A protein surface made of small hydrophobic side chains, exposed loop backbone and scattered charges poses a mixed chemical problem: a partner has to cover the nonpolar atoms while compensating any polar group that it takes out of water. The target here, a cyclase, presented such a site, built mostly from helix and loop residues, and its partner was a nanobody. All structures were computed, and the effect of each swap was judged from the predicted quality of the interface, with nothing measured.

Target sequence: MARFVLERVIAAPPAEVFAAALDPGLHVRSMARHGETMVEAPAGGVFSEGSTVTWRARHFGIPFRLRSLVFDIDPPRGFRDRQIAGPFGAFLHVHEFEEHPRGTLMRDTITFRSPFGPLGRLVDRLVMRTYLQRLIEERNDTITAEIEGRGRTLSP

Starting nanobody: QVQLVESGGGLVQPGGSLRLSCAASGFTFDSYYMTWVRQAPGKGPEWIAVIFNNGPIIRTDSTKGRFTISRDNAKNTLYLQMTSLKPEDTALYYCAKNASREDGFGYRGPGTQVTVSS

Backbone model:
């Protein structure tokens, strides 16, 4: 199991950050460079415990599918998702949103295992962790830009 | 002053339907997420559904998809469409502005009684 934590402060209330982080449309926009499409999502954007979302994307020229189960939904404080079908041996993403003097502290905790073998564990630590961290940072950049862009008035 | 007024409750037979309404005033309705909560006799309050103005709808699993939250921002009104009602749905139903589990239910109305009985 490899693990990393990303944190950032977003200038918006926790409910807005929570809603953006759960929005499948935002996720697709955040991963556009990887050709991500949404194969399956809850109808009308309606989530409950155990809702599933299925993504397809390309990484290193190879198409992947990832089906995630969303659980422990506690608006506006957090939710979790885990792989139930996809390329990882295991994948868990914990989303947390805490009040902060400047808005919301958004925390993403990722725990994962690549498929296969002793070499897979080395690849996890040296390559996959760095790559996944970059992907989640790209997603978080999109959340920040969309939320803080919405809150701006047009500047003269 | 924030004011929330629920209506549409009543006595209904099992399997029946009701539509609850929550009229809101005293705040910019479309700037806030809204919540339906119920409290059954002898039980603590239970949130049922949350609706964001520009975001997802979250529903509790305990109602098994039988209840649908919606809002009409032009009328400052929140709705709960209930179908396939069961005796265990008997409760006081109320709406809340910016409710959270940690902060309680914030500003809430007095509620509307739903009774499901033969």
């Amino acid at each position: 199991m490899a693990r990393f934590v990303l944190e950032r402060v977003i200038a918006a209330p926790p409910a807005e950050v929570f809603a953006a982080a759960l929005d499948p449309g935002l996720h697709v926009r955040s991963m556009a460079r990887h050709g991500e499409t949404m194969v399956e999502a809850p109808a009308g954007g309606v989530f409950s415990e155990g809702s599933t979302v299925t993504w397809r994307a390309r990484h290193f020229g190879i198409p992947f599918r990832l089906r995630s189960l969303v659980f422990d939904i506690d608006p506006p404080r957090g939710f979790r998702d885990r792989q139930i079908a996809g390329p990882f041996g295991a994948f868990l993403h914990v989303h947390e949103f805490e009040e902060h003097p400047r808005g919301t502290l958004m925390r993403d905790t990722i725990t994962f295992r690549s498929p296969f073998g002793p070499l897979g564990r080395l690849v996890d630590r040296l390559v996959m962790r760095t790559y996944l961290q970059r992907l989640i940072e790209e997603r978080n950049d999109t959340i920040t830009a969309e939320i803080e862009g919405r809150g701006r008035t047009l500047s003269p | 002053q924030v004011q929330l007024v629920e209506s549409g409750g009543g006595l209904v037979q099992p399997g029946g339907s009701l539509r609850l309404s929550c009229a809101a005033s005293g705040f910019t309705f479309d700037s806030y997420y809204m919540t339906w909560v119920r409290q059954a006799p002898g039980k603590g309050p239970e949130w049922i559904a949350v609706i964001f103005n520009n975001g997802p709808i979250i529903r509790t699993d305990s109602t098994k998809g039988r209840f649908t939250i919606s809002r009409d921002n032009a009328k400052n009104t929140l709705y709960l469409q209930m179908t396939s009602l069961k005796p265990e749905d008997t409760a006081l139903y109320y709406c809340a502005k910016n409710a959270s589990r940690e902060d309680g239910f914030g500003y809430r109305g007095p509620g509307t009684q739903v009774t499901v009985s033969s």

Residues are numbered sequentially along each chain, not by an antibody scheme. In the starting model, the nanobody's CDR2 lay across the target's helical residues A15, F18, A19 and L22 and ran alongside its G45–F47 loop. Y33 of CDR1 met target A15, framework W47 rested on target P75, and CDR3 reached the target's charged D74 and R77. Each variant was made from, and compared with, the best design up to that point, called the template.

Engineered into the template, the I57H swap loosened predicted binding to the target. In CDR2, I57 had hydrogen-bonded through its backbone to the backbone of target G45 and F47, while its side chain lay against target V46. The variant could not be placed with confidence, but a polar imidazole was plausibly a poorer partner for valine. The template kept isoleucine.

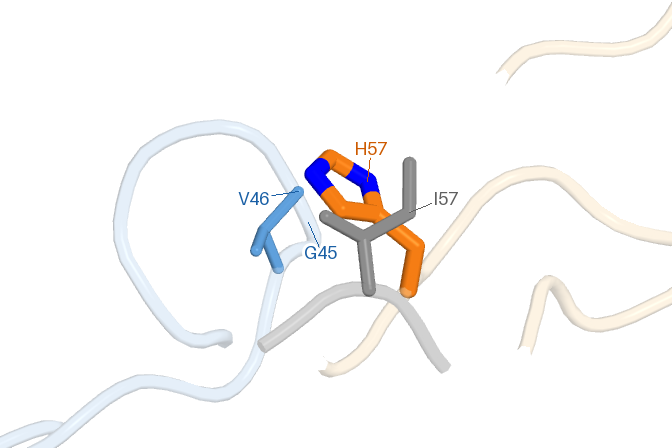
I57H is shown near target G45 and V46, with the old side chain in gray, the new one in orange and the target's residues in blue. In every panel, a dashed line is a polar contact in that particular model; some don't hold up in repeat predictions, and the text doesn't count them.

When Y33R was introduced into the template, predicted binding declined. The tyrosine ring had covered the methyl group of target A15, and with arginine there no reliable binding arrangement emerged. A flexible, charged side chain probably made a poor substitute for a flat ring over this small nonpolar spot, and the swap was dropped.

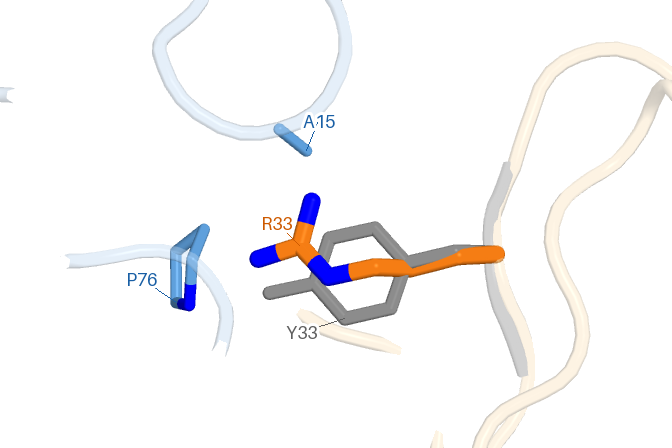
Y33R is shown near target A15 and P76, with the variant laid onto the template's pose.

When I57M was applied, the hold on the target was expected to weaken. Methionine preserved the hydrophobic character that isoleucine had offered target V46, yet the variant's position on the target was uncertain. Hydrophobicity alone therefore seemed insufficient. Isoleucine branches at its β-carbon and favors an extended backbone, which may have helped to align the hydrogen bonds to the target loop. I57 stayed.

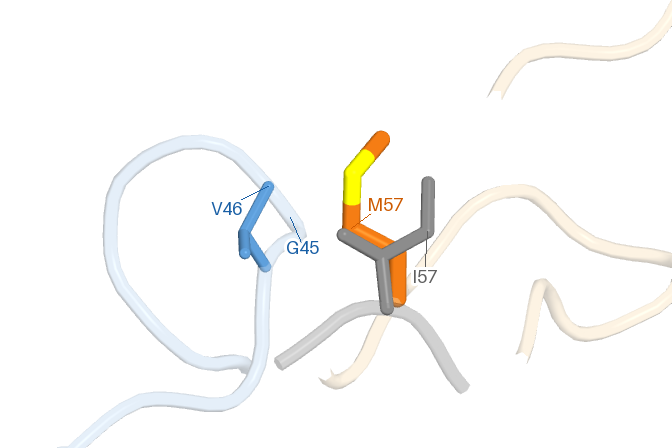
I57M is shown beside target G45 and V46.

Built into the template, I57A loosened modelled binding and was set aside. Alanine retained the backbone groups that had bonded to target G45 and F47, but no dependable complex was obtained. Its methyl group presumably offered too little surface to target V46, a reminder that backbone pairing often relies on neighboring side chains for support and shelter from water.

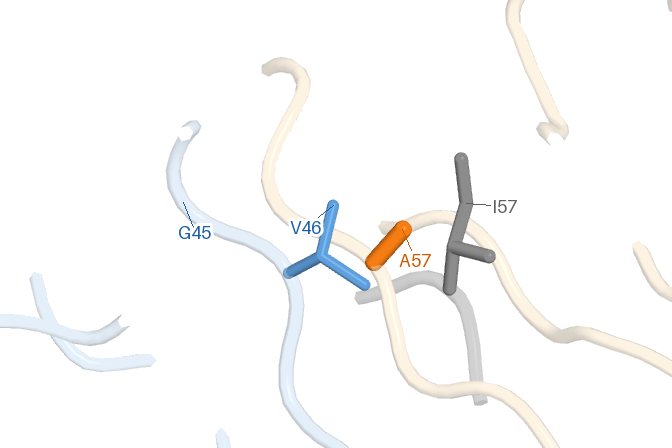
I57A is shown beside target G45 and V46.

When E102Y was introduced, predicted binding fell. In CDR3, E102 had formed a salt bridge with R77, on a strand of the target. Tyrosine removed the negative charge and added bulk, and either change could have been responsible, since the variant's contacts could not be established. Glutamate was retained.

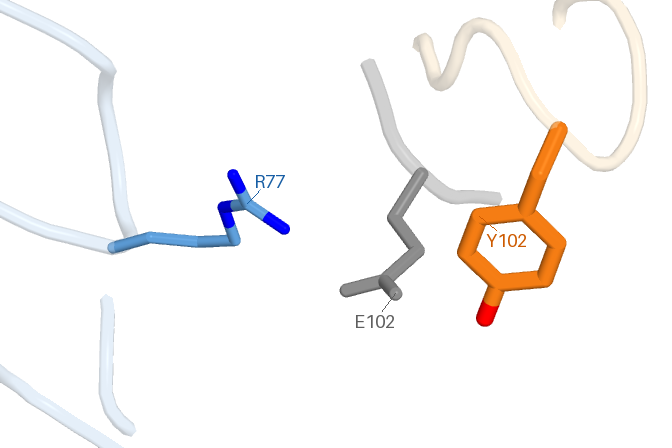
E102Y is shown near target R77, with the variant superimposed on the template's pose.

With R59W applied, association with the target was predicted to weaken. The nanobody's R59 had leaned on target V46 and continued the backbone pairing with target F47. Tryptophan left the binding geometry unresolved. Its rigid indole may have fitted badly where the slender arginine chain could lie along the valine and keep its charge in water. The template was unchanged.

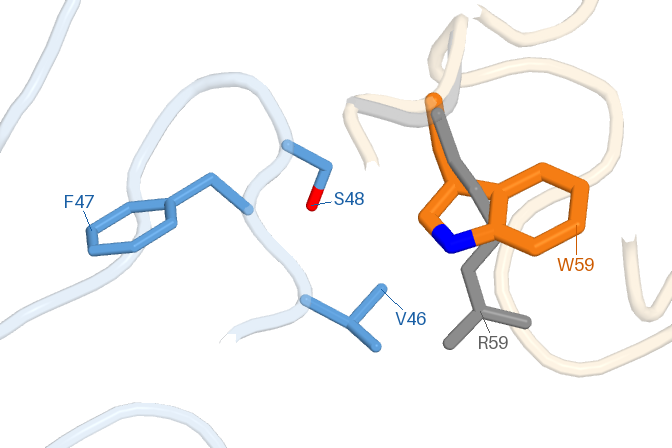
R59W is shown with target V46, F47 and S48, the variant placed in the template's pose.

Engineered into the template, R101L loosened computed binding and was not kept. R101 in CDR3 had made a salt bridge with target D74, which leucine could not reproduce. No trustworthy placement was found for the variant, but the simplest reading was that this acidic part of the target loop favored a positive partner over a purely hydrocarbon one.

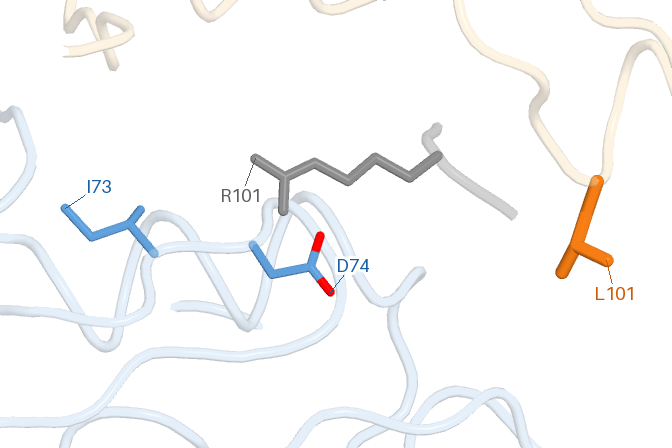
R101L is shown near target I73 and D74, with the variant laid onto the template's pose.

When P56V was introduced into the template, predicted binding improved. Proline in CDR2 had touched target A19, L22 and F47, whereas valine sat against target L22 and D23. The nearby nanobody residue N54 took over the contact with target A19 and also hydrogen-bonded to its backbone. Releasing the constraint of the proline ring may have let the loop settle against the helix, while valine preserved a compact hydrophobic contact. The P56V variant became the template.

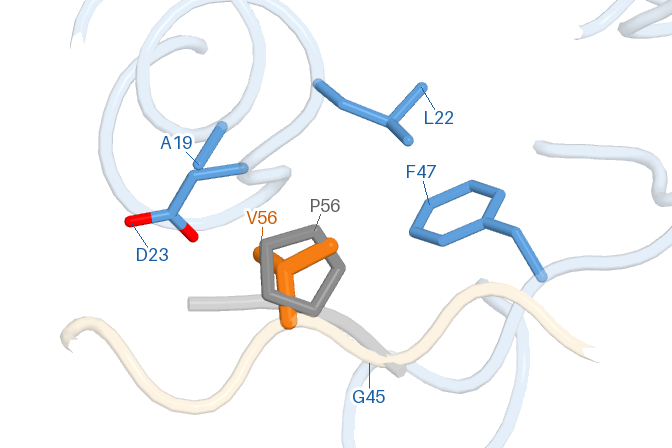
P56V is shown among target A19, L22, D23, G45 and F47.

When F52H was applied, binding was expected to weaken greatly. The phenyl ring of F52 in CDR2 had spanned target A15, F18 and A19, a nonpolar face of the helix. Histidine also offered a flat ring, but a smaller and more polar one, and the variant had no well-defined position. The cost of burying its nitrogens against hydrocarbon was a likely cause. F52 remained.

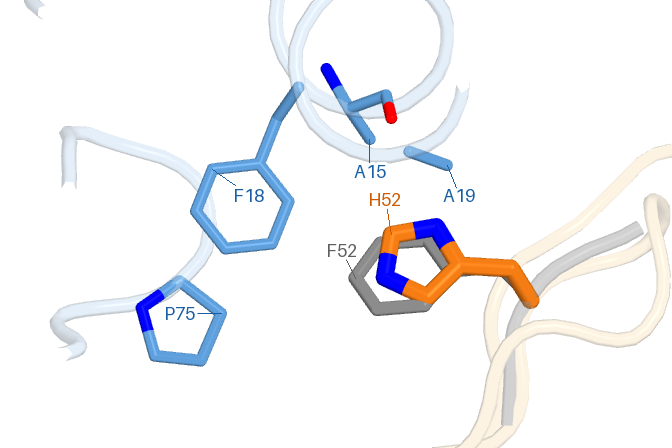
F52H is shown with target A15, F18, A19 and P75, the variant superimposed on the template's pose.

Placed in the template, F52L sharply loosened predicted binding and was discarded. Leucine was nonpolar, yet it yielded no convincing model of contact with the helix that phenylalanine had covered. Taken with the histidine result, this suggested that the patch around target F18 called for a side chain both broad and hydrophobic.

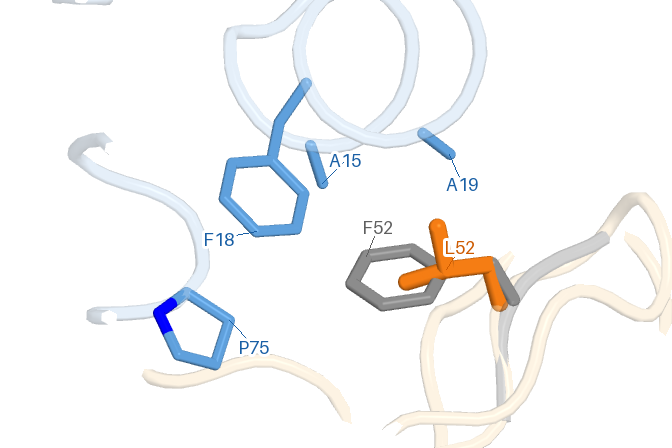
F52L is shown with target A15, F18, A19 and P75, the variant laid onto the template's pose.

When D103R was introduced, predicted binding improved greatly. D103 in CDR3 had made no stable contact in the template, and arginine only grazed target P76, so direct contact did not explain the size of the gain. Elsewhere, nanobody R101 added close packing to its salt bridge with target D74, while nanobody F52 lost touch with target A15. In the starting model D103 had lain near target E99, so reversing the charge may have relieved repulsion or helped CDR3 settle against an acidic surface. The swap was carried forward, making the template P56V+D103R.

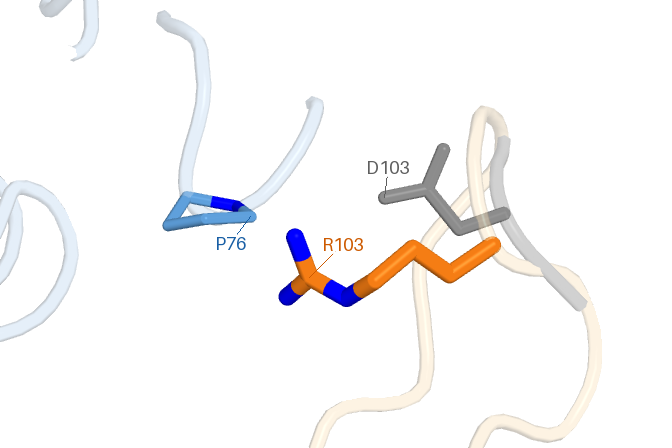
D103R is shown beside target P76.

When Y33N was applied to this template, the hold on the target was expected to weaken severely. The short, polar amide of asparagine probably could not replace the ring that had rested on target A15, although the variant's placement was too uncertain to show this. Tyrosine was kept.

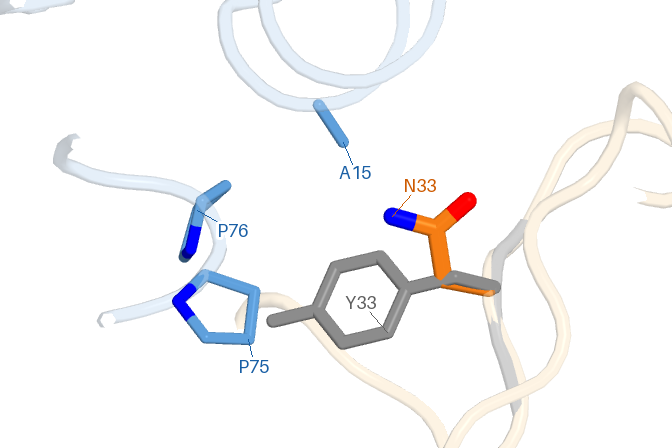
Y33N is shown near target A15, P75 and P76, with the variant placed in the template's pose.

Engineered into the template, I57W greatly loosened modelled binding and was rejected. Isoleucine had still been lying against target V46 and pairing with the backbone of target G45 and F47, whereas tryptophan gave no reliable complex. Its bulk may have obstructed the close approach of the chains. Like histidine, methionine and alanine, it also lacked isoleucine's β-branch.

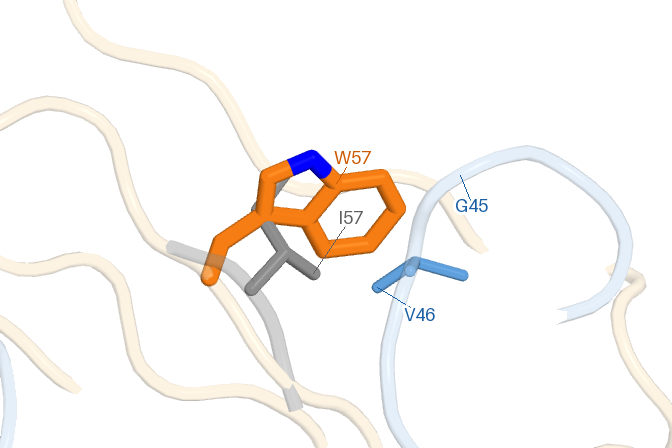
I57W is shown beside target G45 and V46.

When S100K was introduced, predicted binding declined steeply. S100 in CDR3 had only brushed target P75 and P76, and lysine found no lasting partner. The nanobody shifted on the target, and its R101 lost both the salt bridge and the packing with target D74. A long, positive side chain may have been hard to accommodate so near the nanobody's R101 and R103. Serine stayed, its light contact having been a poor guide to how freely it could be replaced.

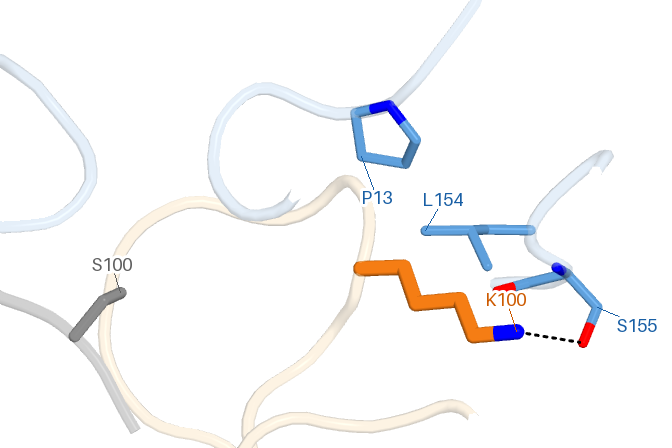
S100K is shown with target P13, L154 and S155, the template nanobody laid onto the variant's pose.

When Y33F was applied, binding was predicted to weaken greatly, and the swap was not adopted. Phenylalanine still rested on target A15, and nanobody F52 regained its own contact with that alanine, but nanobody R101 lost its packing against target D74. No hydrogen bond to the target had been assigned to the tyrosine hydroxyl, so the contacts did not fully explain the loss. The hydroxyl may have acted indirectly, perhaps by helping to position the neighboring loops.

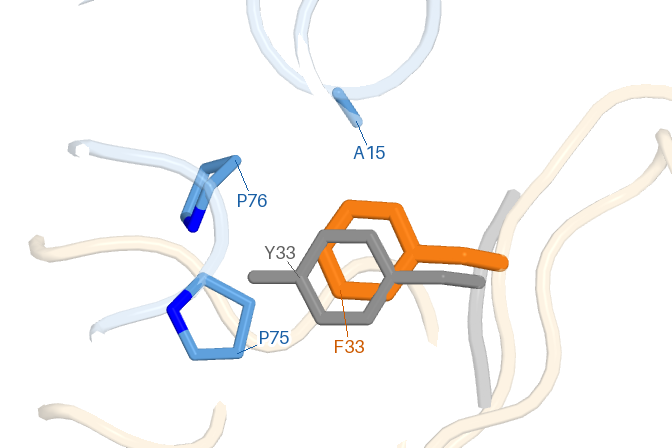
Y33F is shown near target A15, P75 and P76.

The best design of the series was P56V+D103R, which had a confidently modelled interface and ranked far above the starting nanobody in predicted binding.

Final nanobody: QVQLVESGGGLVQPGGSLRLSCAASGFTFDSYYMTWVRQAPGKGPEWIAVIFNNGVIIRTDSTKGRFTISRDNAKNTLYLQMTSLKPEDTALYYCAKNASRERGFGYRGPGTQVTVSS

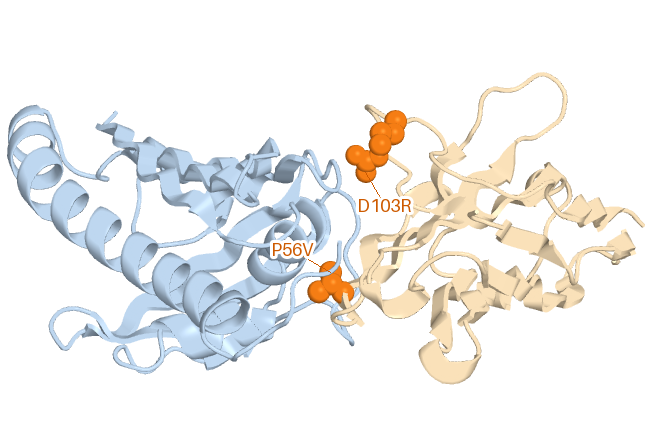
The whole final complex is shown with the target in pale blue, the nanobody in pale orange and the side chains changed by P56V+D103R as orange spheres.

Against this target, the predictions favored a binder whose CDR2 combined backbone pairing with closely fitted hydrophobic side chains. Nanobody I57 and R59 paired with the target's G45–F47 loop and lay against its V46, with β-branched isoleucine preferred at 57 and arginine preferred to tryptophan at 59. Nanobody F52 supplied a broad nonpolar ring for target F18 and A19. Valine served better than proline at nanobody position 56, where it met target L22 and was accompanied by a hydrogen bond from nanobody N54 to the helix. The nanobody's I58 and W47, which were never varied, extended the hydrophobic contact to target P75.

Around that core, the predictions favored tyrosine, hydroxyl included, at nanobody position 33, and a CDR3 with small serine at 100, arginine at 101 to meet target D74, and arginine in place of aspartate at 103. Glutamate was preferred to tyrosine at 102, although its initial salt bridge to target R77 was not among the final contacts. The changes to avoid were polar, shortened, flexible or oversized replacements for nanobody I57, smaller side chains at 52, loss of the tyrosine at 33, removal of the charge at 101, and a long, positive residue at 100.